Substitutions in an antibody Fv against a Verrucomicrobiaceae nucleotidyltransferase

A phenylalanine set among aspartates on a helix is the most distinctive residue of this site on a nucleotidyltransferase from Verrucomicrobiaceae. Nothing was measured in a laboratory: every structure and every outcome described here was computed.

Target sequence, possibly one domain of the protein: MSKRELVRLHREAILEAARSLGAERIRLFGSVARGDDDDHSDVDFIVKMHPEMDVFDLVDLKDRLQTILGCPVDVLTEHPWMRERLRLAIEEAAVEP

Starting Fv: VH: QVQLVQSGAEVKKPGSSVKVSCKASGGSFSDSTISWVRQAPGQGLEWMGRILPSYGKTNYAQKFQGRVTITADKSTSTAYMELSSLRSEDTAVYYCARRLLGDPDSSESRTYWGQGTLVTVSS VL: DIQMTQSPSSVSASVGDRVTITCRASQGIYSFLAWYQQTPGKAPKLLIYAASYLASGVPSRFSGSGSGTDFTLTISSLQPEDFATYYCQQKGSLSLTFGPGTKVDIK

Predicted structure:
């Protein structure tokens, strides 16, 4: 099963995990989103955090997503201090789970 | 209507333990983080640790590692902080604090504090 | 643990004054910083979260700025109810740390 198919299978669990920790939005990006992934690729998510979220919330979300998917996951954040170039690149490439 | 109510003041002897309770009402207990903060008389705030009740995950400040145990009982919506091997310098007001997230459209702060519990350690 | 410092340790000020308090982290914490106000005998009250976001019910005379290691809390026009101790807290590591506090006293 491809990692994109694995994400689709668990879409509701992913969205609920993000919402329960206060994330405003969660999207898939990186090689899995583009369809370039191999067996060694992490599943990359970009999360729009509620301003009150902290580093514990990111660690907890990463752990939950890894449990849901059964594979390595990376979580990046959208935040107000993010460099504009990075933000635009994410908006171009990110997709809904 | 979110409220945190802590157990009453305690007087303890050196070498004993204390267990302070923090009962939460309002919002989903499992979707919140409970932290414990203490303040010695005339001193600043000191973070002790936290628990995520949904699966009991804890983190402790290094200073308290080995002496503090934070637990949660989901059936009663109550968090507990136990501090062992008490010494006079542990005399402080102990606060629980709860952070709730779950409405990304709200700008309202979702951090709430208990009323504090004075623990006095003396012979 | 990330060490936090605050400056000044205390300040004497009059109603109407602009008060500026700084907080410095020993390591970068992005904008994972909160400011709290505490009056004697009461639990702390959240003023600012994520370095610059005003908590609900907090007057607009309070503002926060900064990122990385250097942060500032500003009270644009001090009011009688603002005489209190102010604490920063970093939330950028798995061991949250408070600053030592800044006491704002009536002059």
């Amino acid at each position: 099963m491809s990692k994109r198919e694995l994400v689709r299978l668990h879409r509701e669990a992913i969205l609920e995990a993000a919402r329960s920790l206060g994330a405003e939005r969660i999207r898939l990006f990186g090689s899995v989103a583009r369809g370039d992934d191999d067996d060694h690729s992490d599943v990359d998510f970009i999360v729009k955090m509620h301003p009150e979220m902290d580093v514990f919330d990111l660690v907890d979300l990463k752990d939950r997503l890894q449990t849901i998917l059964g594979c390595p996951v990376d979580v990046l954040t959208e935040h107000p201090w993010m460099r504009e170039r990075l933000r635009l690149a994410i908006e171009e490439a990110a997709v809904e789970p | 209507q979110v409220q945190l109510v802590q157990s009453g003041a305690e007087v303890k002897k050196p070498g004993s333990s204390v267990k302070v309770s923090c009962k939460a009402s309002g919002g989903s207990f499992s979707d919140s983080t409970i932290s414990w903060v203490r303040q010695a008389p005339g001193q600043g705030l000191e973070w002790m640790g936290r628990i995520l009740p949904s699966y009991g995950k804890t983190n402790y400040a290094q200073k308290f590692q080995g002496r503090v145990t934070i637990t949660a009982d989901k059936s009663t919506s109550t968090a507990y902080m136990e501090l062992s091997s008490l010494r006079s310098e542990d005399t402080a007001v102990y606060y629980c604090a709860r952070r709730l997230l779950g409405d990304p459209d709200s700008s309202e702060s979702r951090t709430y504090w208990g009323q504090g519990t004075l623990v006095t350690v003396s012979s | 643990d990330i060490q936090m410092t605050q400056s000044p340790s205390s300040v004497s000020a009059s109603v109407g004054d602009r008060v500026t308090i700084t907080c410095r982290a020993s390591q970068g914490i992005y904008s994972f910083l909160a400011w709290y106000q505490q009056t004697p005998g009461k639990a702390p009250k959240l003023l600012i979260y994520a370095a610059s976001y005003l908590a609900s019910g907090v007057p607009s005379r309070f503002s926060g700025s900064g990122s990385g290691t250097d942060f500032t809390l500003t009270i644009s026009s001090l009011q009688p109810e603002d005489f209190a101790t102010y604490y920063c807290q970093q939330k950028g590591s798995l061991s949250l740390t408070f600053g030592p506090g800044t006491k704002v006293d009536i002059k």

Numbering is sequential along each chain. Antibody residues carry the prefix VH or VL, and those without one belong to the target.

In the starting model, that phenylalanine, Phe56, was surrounded by VH Trp47, VH Arg50, VH Asn59, VL Leu94 and VL Leu96. Basic VH side chains paired with Asp57, Asp60 and Asp63, while VL aromatics lay against Pro51 and Trp81 in the target's loops. Each mutant was built on, and compared with, the best design so far, called the reference.

1. The first mutant combined VH P104R in CDR-H3 with VL L96V in CDR-L3. The proline had rested against Glu24 and the leucine against Phe56. Predicted binding was improved, and both substitutions entered the reference. VH Arg104 found no lasting partner, while VL Val96 still met Phe56. Salt bridges appeared from VH Arg99 and VL Lys91 to Asp54 and from VH Arg110 to Glu52, though VH Ser106 lost His50 and VL Ser31 lost Trp81. Better charge pairing may explain the gain, but neither substitution can be credited alone.

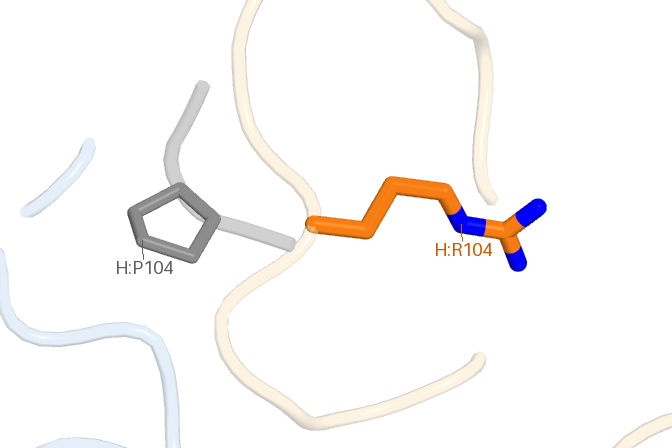
VH P104R with the old binder overlaid on the new pose and no target residue near enough to draw; in close-ups, old side chains are gray, new ones orange and target residues blue. Here and below, any dashes link polar atoms that lie close in one sampled model; a bond that most other predictions lack is treated as absent in the text.

2. VH T111V replaced a CDR-H3 threonine that only grazed Glu52. The substitution was predicted to be neutral and was not kept. Valine, similar in shape but lacking the hydroxyl, made no consistent target contact, which suggests that the hydroxyl contributed little in this reference.

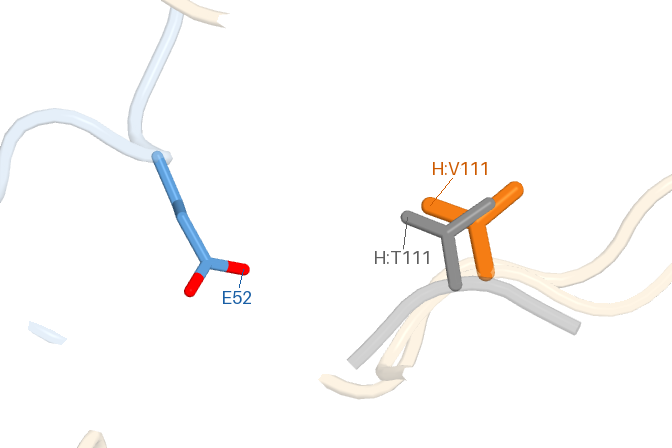
VH T111V beside target Glu52.

3. VH R50K exchanged one positive side chain for another in CDR-H2, where the arginine lay against Phe56. Computed binding went down sharply. The mutant could not be placed on the target with confidence. Lysine is shorter and lacks the flat guanidinium group, which may be what suited the aromatic ring.

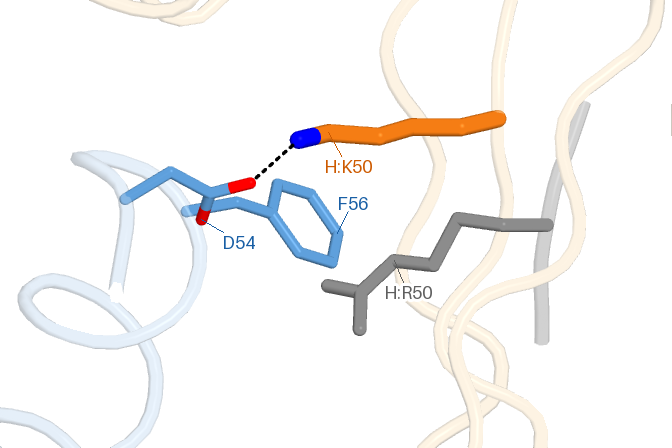
VH R50K with target Asp54 and Phe56.

4. VL Y49K and VL Y53D put charges in place of a framework tyrosine touching Pro51 and Glu52 and a CDR-L2 tyrosine touching Pro51. The pair underperformed badly in silico, leaving no reliable pose. Aromatic rings stack well against proline, so losing that surface is a plausible cause, although the share of each substitution is unknown.

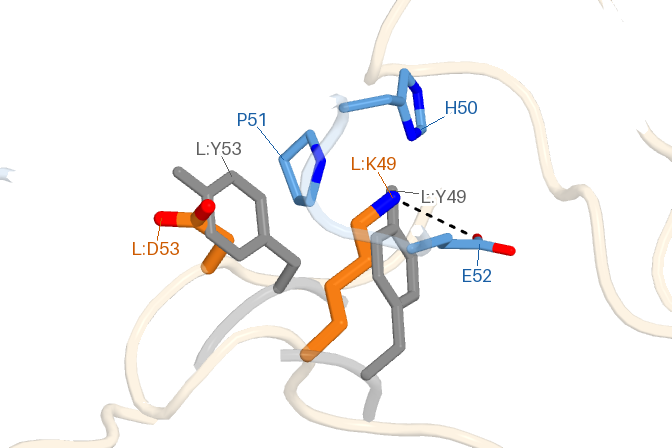
VL Y49K and VL Y53D with target His50, Pro51 and Glu52.

5. VL V96F enlarged the CDR-L3 valine that contacted Phe56. This was predicted to be beneficial, and the mutant became the reference. The new ring kept Phe56 and also reached Asp54. It probably filled the space more completely while giving the target's phenylalanine an aromatic partner.

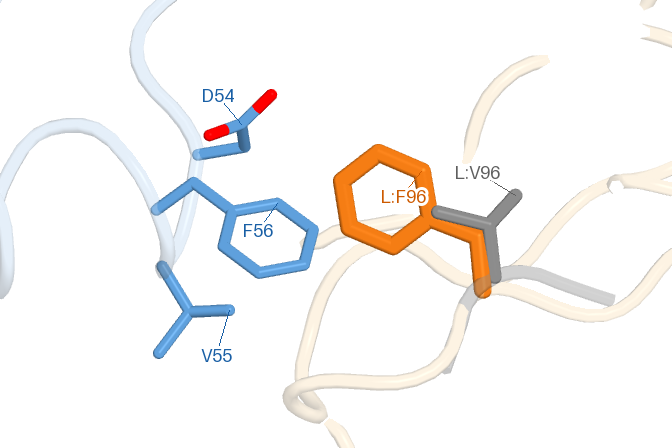
VL V96F with target Asp54, Val55 and Phe56.

6. VL F96L restored the starting leucine where phenylalanine had spanned Asp54 and Phe56. Predicted binding was greatly reduced. Leucine touched Phe56 but not Asp54, and the salt bridge from VH Arg110 to Glu52 disappeared. Neither leucine nor valine matched the ring's reach, so hydrophobicity alone seemed insufficient here.

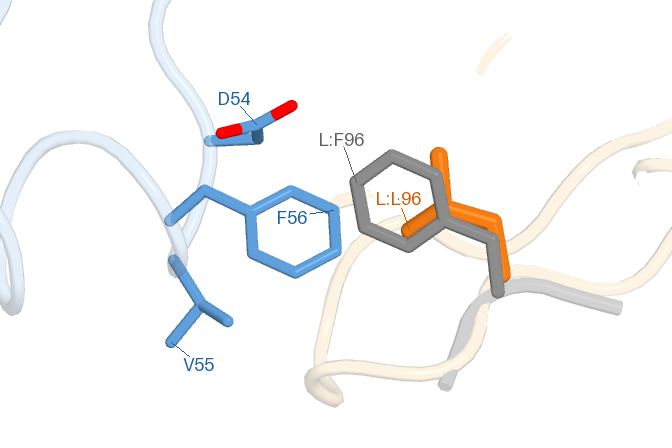
VL F96L with target Asp54, Val55 and Phe56.

7. VL G92E added an acidic side chain at a CDR-L3 glycine in marginal contact with Val55. Computed binding went down, and the glycine stayed. Glutamate came into no fuller contact with Val55, while VL Phe32 lost its contact with Asp54. The negative charge may have been unwelcome near this acidic surface, or the loop may have needed glycine's flexibility.

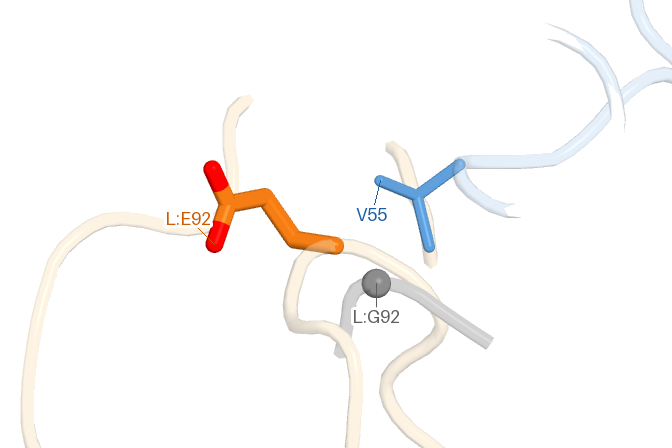
VL G92E beside target Val55.

8. VH N59M in CDR-H2 was paired with VL L94W in CDR-L3. Both original residues bordered Phe56, and the leucine also met Val55. The combination was predicted to be strongly deleterious. No dependable complex emerged. Larger side chains may have crowded the space around Phe56, but either substitution could have been responsible.

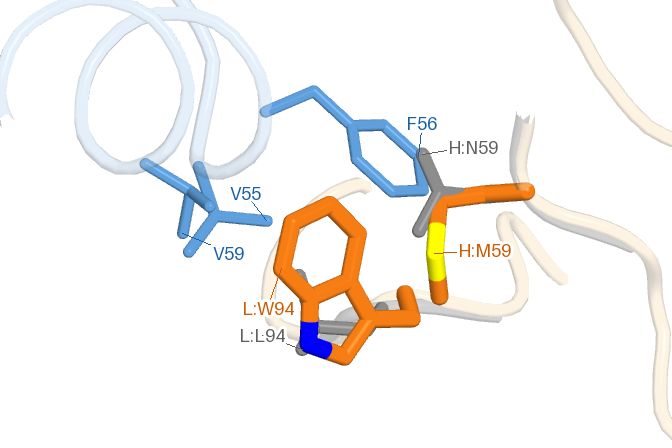
VL L94W and VH N59M, overlaid on the earlier design's pose, with target Val55, Phe56 and Val59.

9. VL S95T added a methyl group to a CDR-L3 serine that just brushed Phe56. The mutant fell far below the reference in silico. Threonine held no regular contact with the target, and the contacts do not explain so large a drop. Its branched side chain might have disturbed the loop between VL Leu94 and VL Phe96.

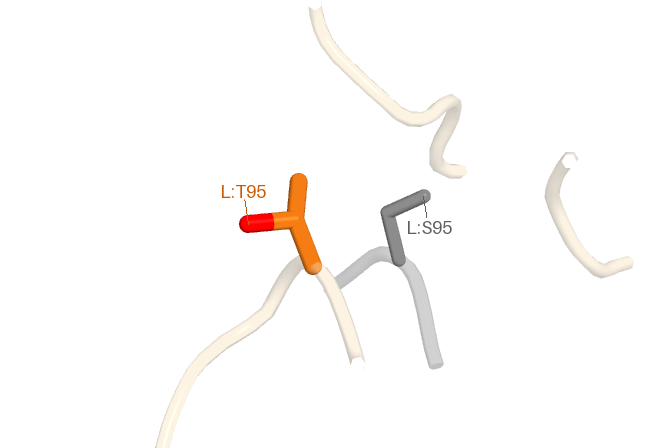
VL S95T, with no target residue near enough to draw.

10. VH N59Q lengthened the asparagine beside Phe56, and VL S93Y replaced a CDR-L3 serine that skimmed Val55 and Phe56. Predicted binding was severely reduced, and the pose became uncertain. As in mutant 8, crowding around Phe56 is a reasonable guess. VH Asn59 was never changed alone, so its own importance remained unresolved.

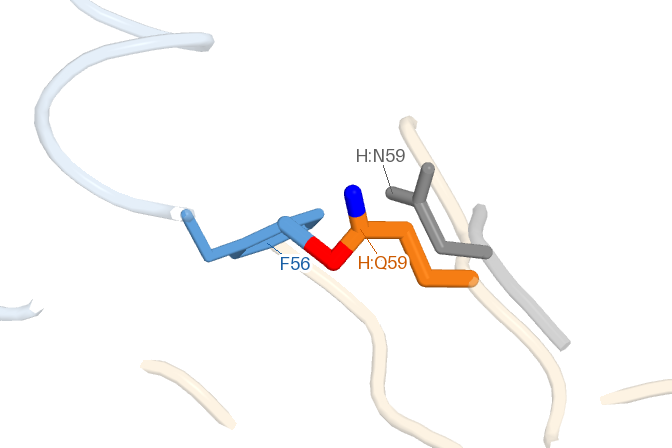
VH N59Q beside target Phe56.

11. VH R50K was tried again, now in the reference carrying VL Phe96, where the arginine both contacted Phe56 and formed a salt bridge with Asp60. Computed binding fell steeply. Lysine still touched Phe56 but paired with Asp54 instead. VH Trp47 lost Phe56 and VH Gly102 lost a backbone hydrogen bond to Ser20, although VH Arg99 gained one to the Glu52 backbone. Positive charge alone apparently could not replace arginine's reach and shape.

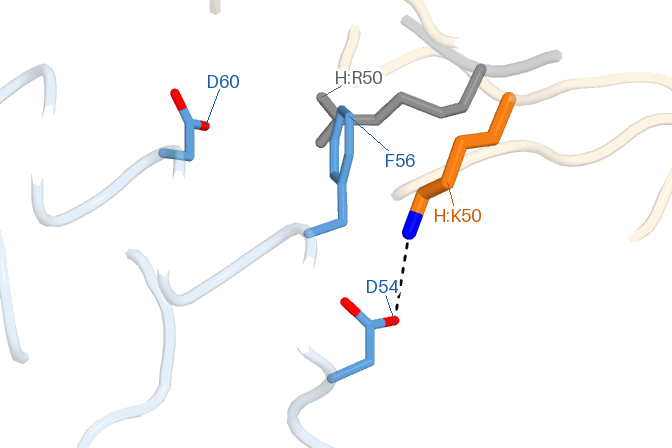
VH R50K with target Asp54, Phe56 and Asp60.

12. VH P53L altered a CDR-H2 proline that had no persistent contact with the target. The mutant outperformed the reference in silico and replaced it. Leucine also stayed clear of the target. Elsewhere, VH Asp31 gained a salt bridge to Arg19, VH Arg99 a hydrogen bond to the Glu52 backbone, and VL Phe32 a contact with Met53. VH Arg110 lost its salt bridge to Glu52, VL Phe32 left Met49, and VL Ala50 left Pro51. The benefit was presumably indirect, perhaps because removing proline let neighboring loops settle differently.

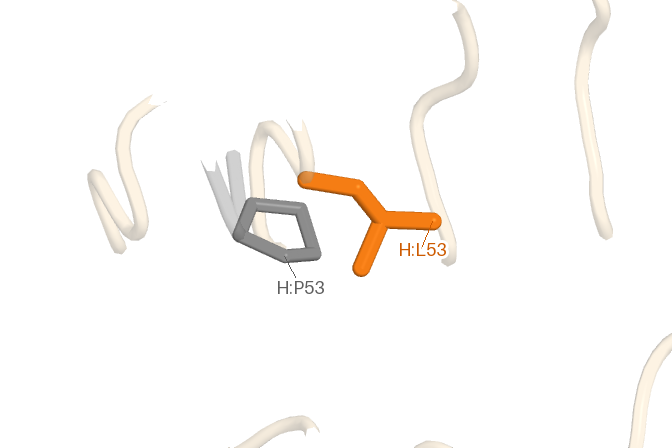
VH P53L, with no target residue near enough to draw.

13. VL Y53N and VL K91N replaced the tyrosine on Pro51 and a CDR-L3 lysine that lay against Asp54 and shared a backbone hydrogen bond with Val55. Together they were predicted to be highly deleterious. VL Asn91 kept the lysine's contacts, but VL Asn53 scarcely reached Pro51 and the pose shifted. VH Asp31 lost Arg19, VH Leu101 lost Leu21, and VH Arg99 no longer pressed against Glu52. The missing ring, the missing charge or both could have displaced the Fv.

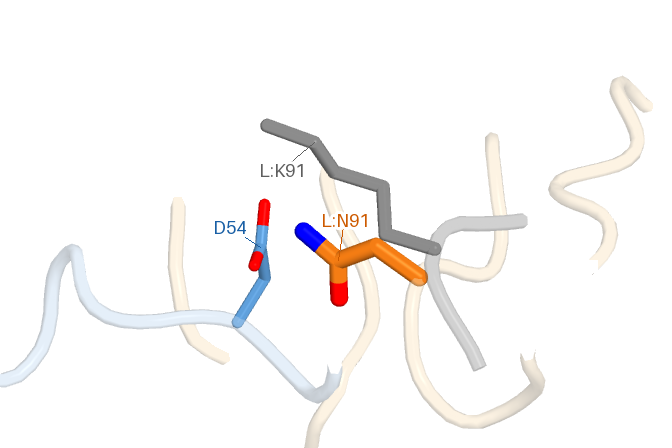
VL K91N beside target Asp54.

14. VH R50M put an uncharged side chain in place of the arginine engaging Phe56 and Asp60. Predicted binding was much reduced, with no trustworthy pose. Methionine can lie against a ring but cannot form a salt bridge. Alongside the lysine results, this suggested that the position needed the guanidinium group itself.

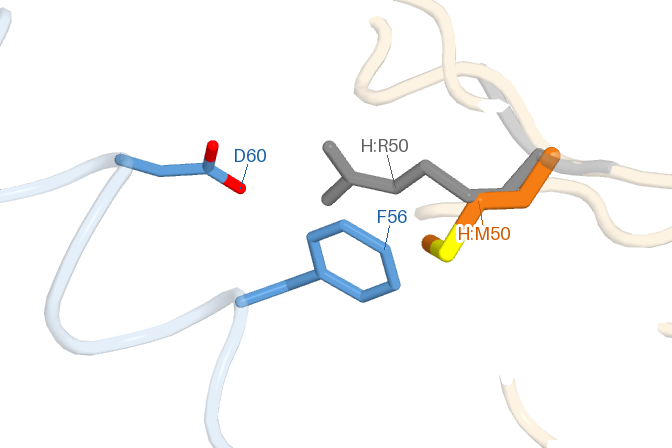
VH R50M, overlaid on the earlier design's pose, with target Phe56 and Asp60.

15. VH S107D changed a CDR-H3 serine with no sustained target contact, while VL Y53R changed the tyrosine on Pro51. Computed binding went down by a wide margin. VH Asp107 stayed unpaired, VL Arg53 still lay on Pro51, and VL Ala50 regained that proline. However, VH Asp31 lost Arg19, VH Leu101 lost Leu21, and VH Arg110 lost a hydrogen bond to His50. An extra acid near an acidic target or the loss of the ring could each account for this.

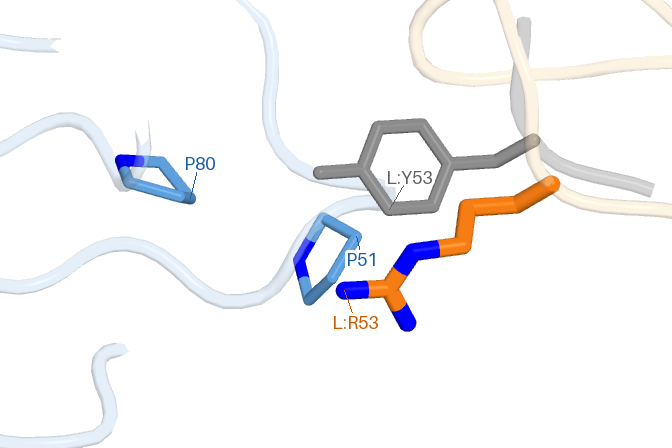
VL Y53R with target Pro51 and Pro80.

16. VH T111L replaced the CDR-H3 threonine, which in this reference formed a hydrogen bond with Glu52. The mutant underperformed in silico and was set aside. Leucine made no stable target contact. VL Phe32 regained Met49, VL Ala50 regained Pro51 and VL Lys91 formed a salt bridge with Asp54, but the VH contacts lost in mutant 13 were lost again. Since valine had been neutral earlier, either the hydroxyl mattered only once it engaged Glu52, or leucine was too bulky.

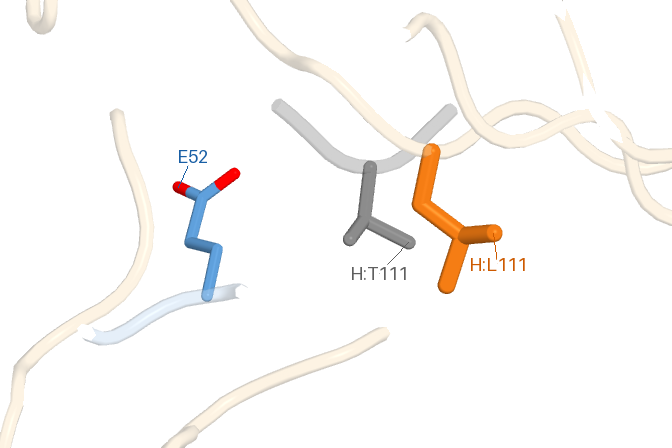
VH T111L beside target Glu52.

The best design overall was mutant 12, carrying VH P53L, VH P104R and VL L96F relative to the start. Its predicted binding was far better than that of the starting Fv, though the modelled interface was only moderately confident.

Final Fv: VH: QVQLVQSGAEVKKPGSSVKVSCKASGGSFSDSTISWVRQAPGQGLEWMGRILLSYGKTNYAQKFQGRVTITADKSTSTAYMELSSLRSEDTAVYYCARRLLGDRDSSESRTYWGQGTLVTVSS VL: DIQMTQSPSSVSASVGDRVTITCRASQGIYSFLAWYQQTPGKAPKLLIYAASYLASGVPSRFSGSGSGTDFTLTISSLQPEDFATYYCQQKGSLSFTFGPGTKVDIK

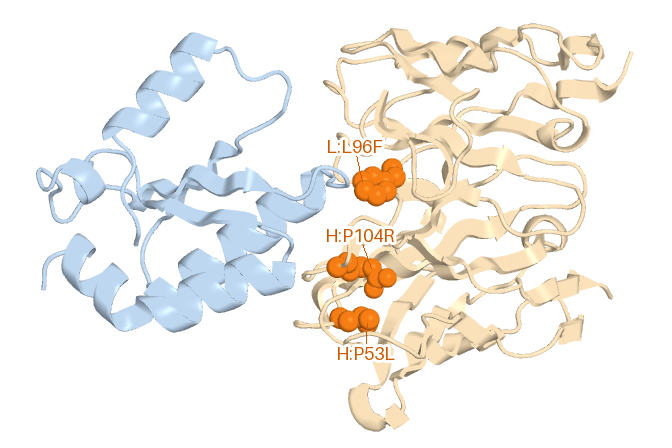
The final complex, with the target in pale blue, the binder in pale orange and side chains that differ from the start as orange spheres.

The predictions favored a close enclosure for Phe56, with phenylalanine at VL 96 and arginine at VH 50, supported by VH Trp47, VH Asn59 and VL Leu94. The acidic stretch from Asp54 to Asp63 was met by VH Arg50, VH Lys57 and VH Arg99. Pro51 appeared to suit tyrosines at VL 49 and VL 53, although these were only changed in double mutants. At the edges, the best model had VH Thr111 on Glu52, VH Asp31 on Arg19 and VH Leu101 on Leu21, and it benefited from leucine at VH 53 without direct contact. The predictions disfavored lysine or methionine at VH 50, leucine at VL 96 or VH 111, and the bulkier or acidic residues tried across VL 92 to 95, of which only VL G92E and VL S95T were tested alone.